The starting design was a 63-residue, three-helix minibinder against a DUF4393 domain-containing protein from Nocardioides.

Target: MAAVDDLRPLVDASSAVLRVTTELAGLGARRLLRGSVGLVPAAVSARPQDAEPGPGEARDPSRAALLLGELLEASLVQSSREAEDVLIAKLVDTLVPDEARIIAALATREWTPMVHVEARRDGEEHLGLRNASLIGRQAGVALVRRTPTYVGRLLTVGLVAATPERDDRSEEYEVLLAEPDVLDAIRRAGRGPVGPRIRRGGLVLSDLGTQLWAARRASGAGAE

Starting binder: MNEKSLRILKREAKKYIEKYKGDKKKAEKVLKLYKVFKKLVKNSNPEIAKYYVAQFIFMAKNL

Here is the predicted structure of the unmutated complex.
Amino acid sequence: MAAVDDLRPLVDASSAVLRVTTELAGLGARRLLRGSVGLVPAAVSARPQDAEPGPGEARDPSRAALLLGELLEASLVQSSREAEDVLIAKLVDTLVPDEARIIAALATREWTPMVHVEARRDGEEHLGLRNASLIGRQAGVALVRRTPTYVGRLLTVGLVAATPERDDRSEEYEVLLAEPDVLDAIRRAGRGPVGPRIRRGGLVLSDLGTQLWAARRASGAGAE
Amino acid sequence: MNEKSLRILKREAKKYIEKYKGDKKKAEKVLKLYKVFKKLVKNSNPEIAKYYVAQFIFMAKNL
């Protein structure tokens, strides 16, 4: 349904249905100024990270072969449900808490824009920015500037999926492209006579991410 | 609900629509941006809502 827009009359009036021109538009001494709202993103440091090999298993040159054999034997007797449960558990084990917030946010929002900023000059791929998205802010992650990293990791493990560009969301892309980190990437990657290449897409939960989210809800309901 | 941020957002949108009086393309763009930011502000926690108000002002100012 058409949304009722409480500001439409102002826009229509500003189109100057008439010719009357207020040449000396008020100089706005009273409007100048306020400091715009001083929004400072919360900076929350979160980081531990320790993944050390298990004790007692170092230096067994045949351990990888034994593990592969065990996996092959398990594959012969597992059910599809057991295989899926193992896969999902292993994928979750690789996640950090901010990535879980992104999964939860995508479960609610269903879609969000994503862009890639690509430098056009040879050897300058590091100046671009891949997987830029509003989803980190939308999810309330602690490390907002790590959002492209989180998105890249979630794409790699298959818990989220990229979509084609949505032509009906142009203002959402404009909002994303105005993010400070994206603007910085555009400036840094576009120092020639031709600006960088901007590729637009979107981000959703994958089928696997949806299954993970559904399993979590069922488990929480059972705990009650 | 971020009512303070929504109120500020609406006030700033009115300001820039009036600033761009006589330039229908810019006034329409402010309105389109306002619609996107209204949803973002409404659905965010208060700190993110304040961030979105500042981003709206930045984008509207630079049209």

Binder helix 1, the following loop and part of helix 2 lay against the target's N-terminal segment, around L7 and V11. Helices 2 and 3 covered the target's acidic, largely helical stretch from E171 to E179, and helix 3 also reached target R137. All structures and binding effects here were computed rather than measured, and may be mistaken.

## Design 1: I57E and M59L

With I57E and M59L, predicted association was strongly disfavored relative to the start, which remained the reference (the best design so far). Binder M59 had rested against target E174, V175 and A178, while I57 had no stable contact. The variant could not be placed reliably. Branched leucine may have fitted poorly, or glutamate may have disturbed the binder's fold.

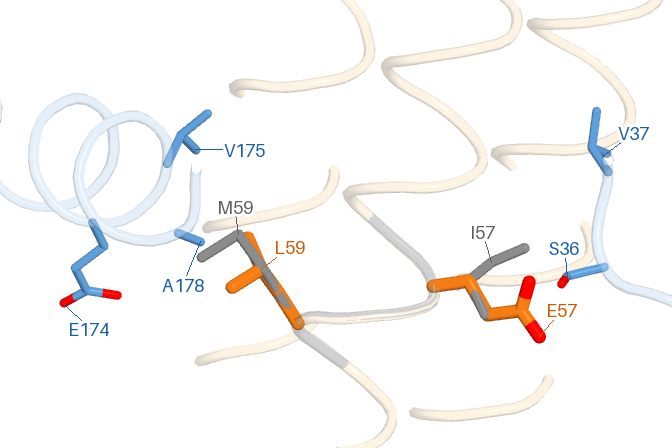
M59L and I57E overlaid on the earlier pose near target E174, V175 and A178, with old side chains gray, new ones orange and target residues blue. Here and below, any dashes link polar atoms that lie close in one sampled model; the discussion ignores those that don't recur across predictions.

## Design 2: K24L and M59N

Modeling suggested that K24L with M59N greatly loosened binding versus the reference. Binder K24 had touched target S15, and no dependable pose emerged for the variant. Short, polar asparagine plausibly suited target V175 and A178 less than methionine did, though K24L could have contributed.

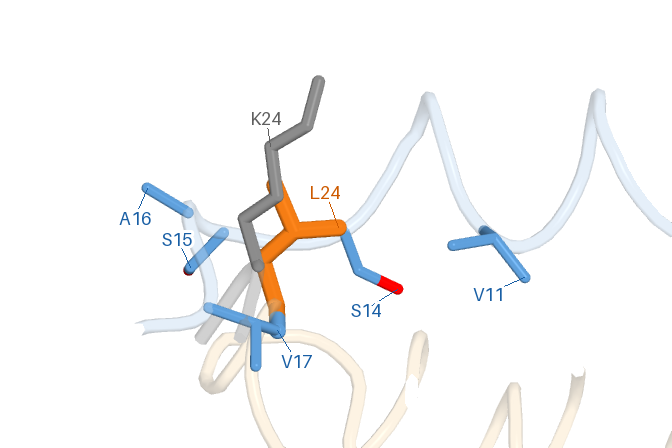
K24L beside target V11, S14 and S15.

## Design 3: K29L and M59E

K29L and M59E severely compromised predicted affinity, leaving the binder's placement uncertain. In the reference, binder K29 formed salt bridges with target E171 and E174. Removing that positive charge while adding a negative one at 59 probably set the binder against this acidic surface.

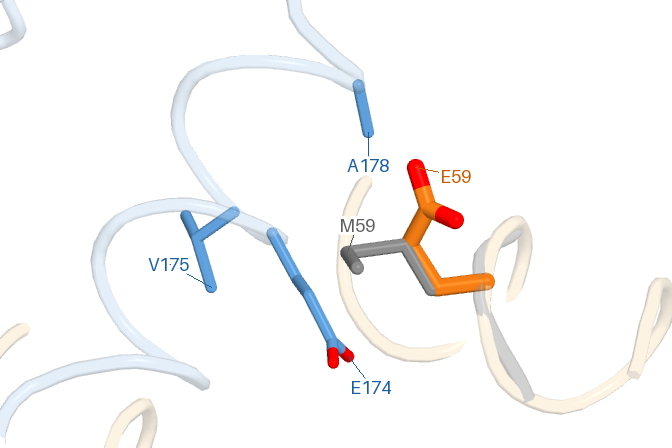
M59E on the earlier pose, facing target E174, V175 and A178.

## Design 4: L31F and N43E

The binder bearing L31F and N43E was predicted to engage the target far more tightly, and became the reference. Binder L31 had contacted target L7, R8 and V11, whereas F31 had no steady partner. Position 43 went the other way, from no lasting contact to a salt bridge with target R109.

The pose shifted, bringing binder Y52 against target R137. Binder G22 lost its backbone hydrogen bond to target S14, and binder E28 and K35 left their like-charged target neighbors, D12 and R8. The new bridge and reduced repulsion may explain the gain, but neither substitution was tested alone.

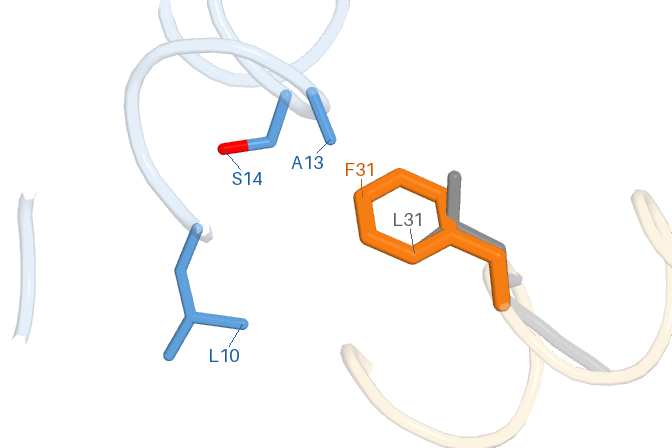
L31F near target L10, A13 and S14, with the old binder laid onto the new pose.

## Design 5: K32L and Y51F

Relative to the reference, K32L and Y51F made a much poorer predicted binder, with no trustworthy pose. Binder K32 had lain against target E171, and binder Y51 had both packed against and hydrogen-bonded to target R137 and E179. Phenylalanine lacks the hydroxyl for such bonds and leucine lacks a charge to complement glutamate, so either loss may have mattered.

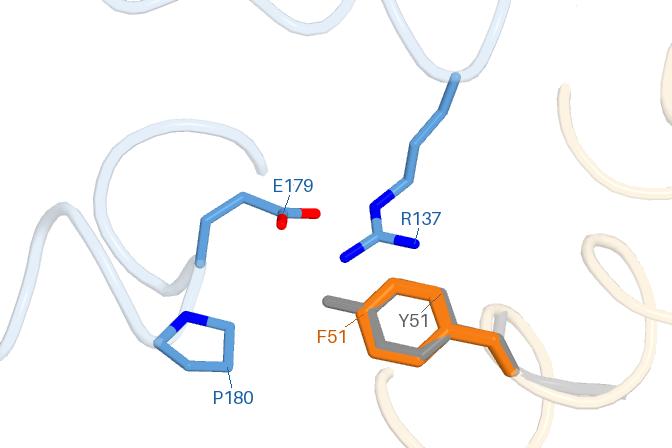
Y51F on the earlier pose, with target R137, E179 and P180.

## Design 6: L33F and E43D

For L33F with E43D, the computed effect on binding was unfavorable against the reference. Binder F33 kept leucine's contact with target E171 and added E174, while binder D43 still bridged to target R109. The contacts did not explain the decline, although the shorter aspartate might have made a strained bridge.

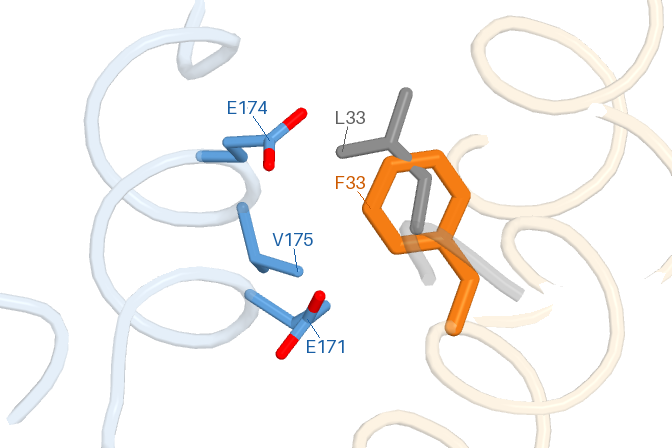
L33F beside target E171, E174 and V175.

## Design 7: Y51N and Q55Y

For the binder carrying Y51N and Q55Y, modeled association was heavily disfavored relative to the reference, and no pose was convincing. Binder Q55 had hydrogen-bonded to the backbone of target A178. Tyrosine may have been too bulky there, and asparagine at 51 too short to span target R137 and E179.

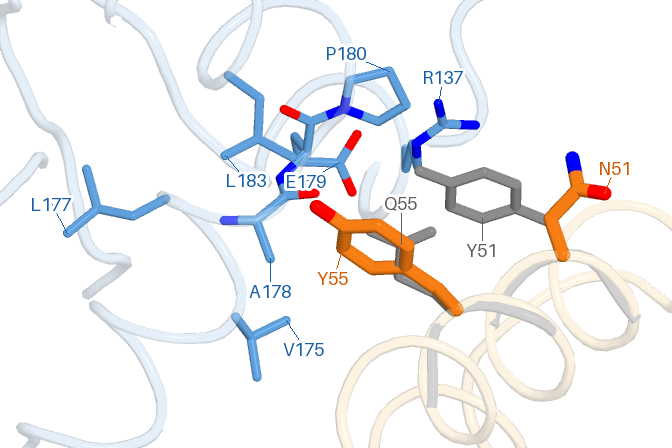
Y51N and Q55Y on the earlier pose, near target R137, A178 and E179.

## Design 8: K32L and Y34W

Modeling indicated that K32L with Y34W sharply loosened binding versus the reference. Binder Y34 had no persistent contact in the reference, and the variant's position was unresolved. This second setback involving K32L hinted that lysine beside target E171 mattered, without clearing the larger tryptophan.

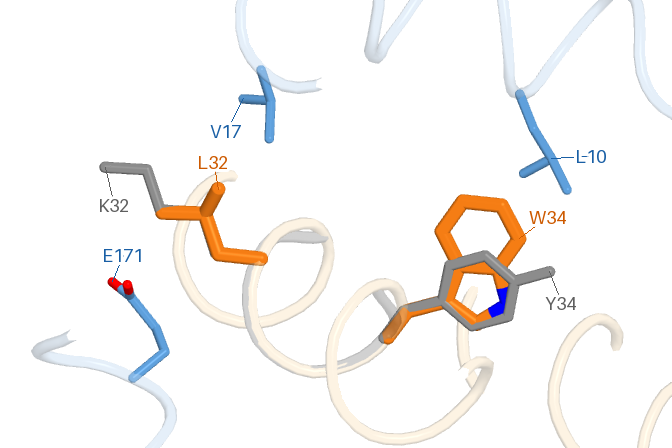
Y34W and K32L on the earlier pose, with target L10, V17 and E171.

## Design 9: M59F and K61E

M59F and K61E cut predicted affinity far below that of the reference and gave no reliable pose. A rigid ring may not have followed target E174, V175 and A178 as flexible methionine had. Binder K61 had no regular target partner, but reversing its charge could also have hindered approach to an acidic site.

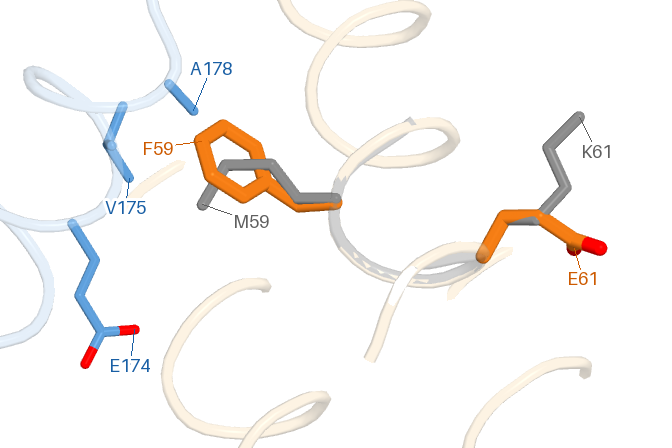
M59F and K61E on the earlier pose, with target E174, V175 and A178.

## Design 10: F37Q and Y51F

The binder bearing F37Q and Y51F was expected to engage the target much less tightly than the reference, and could not be positioned with confidence. Binder F37 had covered target V175, a nonpolar contact that glutamine would probably make poorly. The hydroxyl at 51 was also missing again, so the two effects were inseparable.

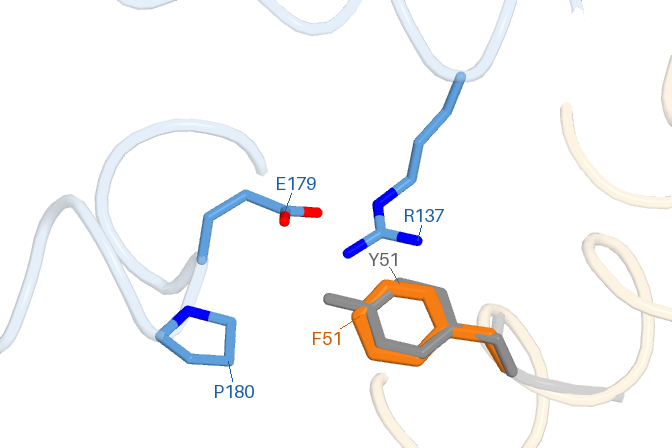
Y51F overlaid on the earlier pose beside target R137, E179 and P180.

## Design 11: F31R and K32I

Relative to the reference, F31R and K32I gave a far poorer binder in the prediction, with no settled placement. Binder F31 had lacked a steady contact, so suspicion again fell on replacing the lysine beside target E171 with a hydrophobic residue. Arginine at 31 might also have upset the binder's own packing.

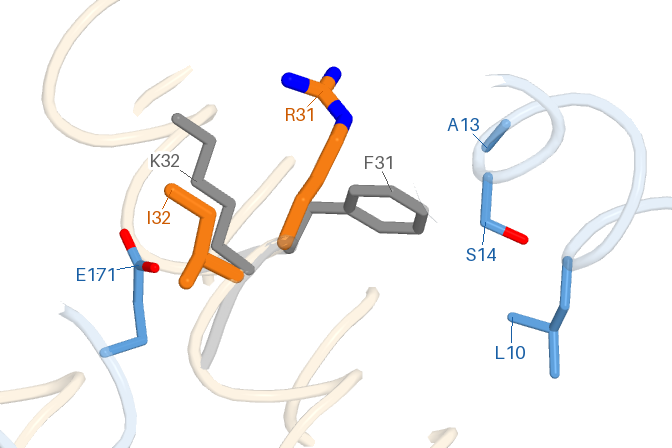
F31R and K32I on the earlier pose, near target L10, S14 and E171.

## Design 12: Y52W and F58I

The predicted effect of Y52W with F58I on binding was favorable, and both were carried into a new reference. Binder W52 retained tyrosine's contact with target R137 and also reached L134, while I58 gave up phenylalanine's contact with target L183. The pose shifted, and binder L40 met target Q138. The broader indole ring plausibly improved packing, though its contribution was not isolated.

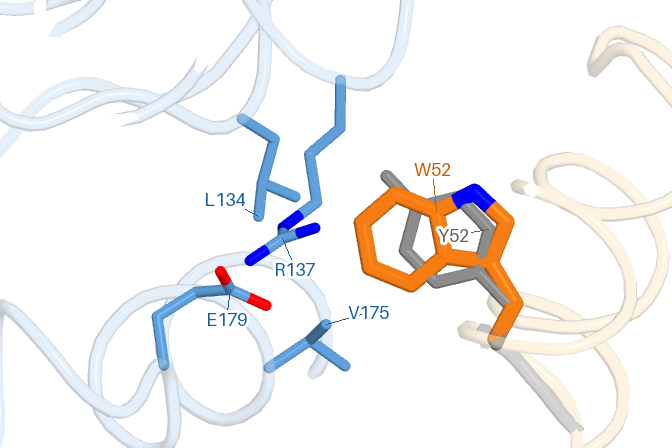
Y52W near target L134 and R137, with the old binder laid onto the new pose.

## Design 13: K26Y and V36R

With K26Y and V36R, computed association was strongly disfavored relative to the reference, and no credible pose was found. Binder K26 had made no stable contact, whereas V36 had nestled against target E171 and E172. Despite its complementary charge, arginine may have been too large for that space.

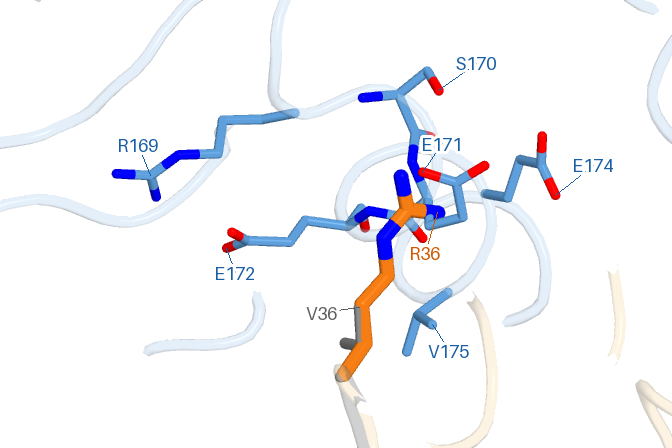
V36R on the earlier pose, among target E171, E172 and V175.

## Design 14: L40V and E43D

The model suggested that L40V with E43D greatly weakened binding versus the reference, leaving the pose undetermined. Binder L40 had leaned on target Q138, and binder E43 had hydrogen-bonded to that residue while bridging to target R109. Shortening both side chains may have put these partners out of reach.

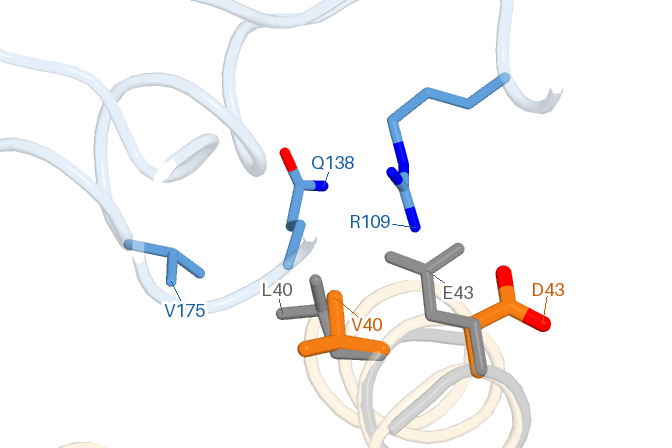
E43D and L40V on the earlier pose, with target R109 and Q138.

## Design 15: K19E and L33F

K19E and L33F left predicted affinity about unchanged, and the reference was kept. Binder position 19 had no steady contact before or after, and F33 again touched target E174 as well as E171. A shift in pose brought binder K39 near the like-charged target R109, perhaps offsetting any packing gain. The result pointed tentatively to E43D as the liability in design 6.

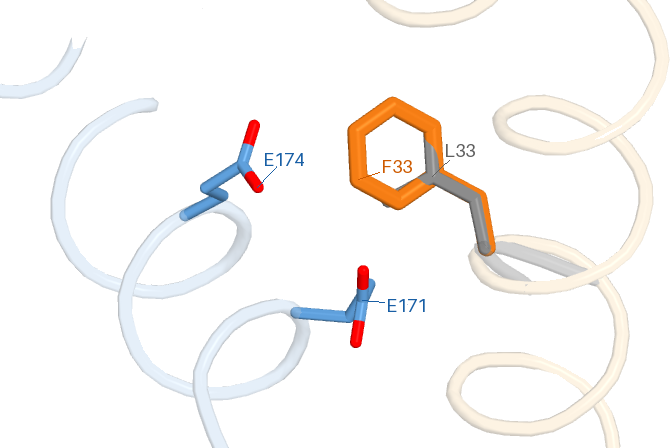
L33F beside target E171 and E174, with the old binder laid onto the new pose.

## Overall result

Design 12 was the best, carrying L31F, N43E, Y52W and F58I, and its predicted binding was far better than that of the start.

Final binder: MNEKSLRILKREAKKYIEKYKGDKKKAEKVFKLYKVFKKLVKESNPEIAKYWVAQFIIMAKNL

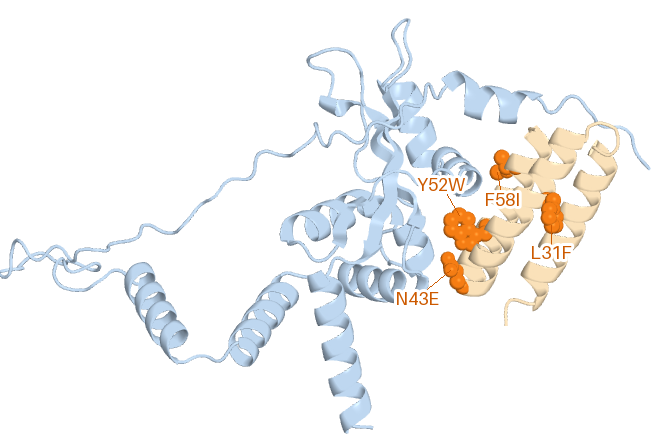
The final complex, with the target pale blue, the binder pale orange and side chains that differ from the start as orange spheres.

The predictions favored an interface carried by binder helices 2 and 3, with no steady hold on the target's N-terminal segment. On helix 2, they favored lysines at 29 and 32 beside target E171, nonpolar residues at 33, 36 and 37 over target E171 to V175, leucine at 40 against target Q138, and glutamate at 43 reaching target R109. On helix 3, they favored I48 and a large aromatic at 52 against target R137, hydrogen bonds from Y51 and Q55, and flexible methionine at 59.

Because substitutions came in pairs, the cautions remain inferences. The predictions argued against replacing binder M59, removing the Y51 hydroxyl or the charges at 29 and 32, putting a bulky residue at 36 or a polar one at 37, and shortening the side chains at 40 and 43.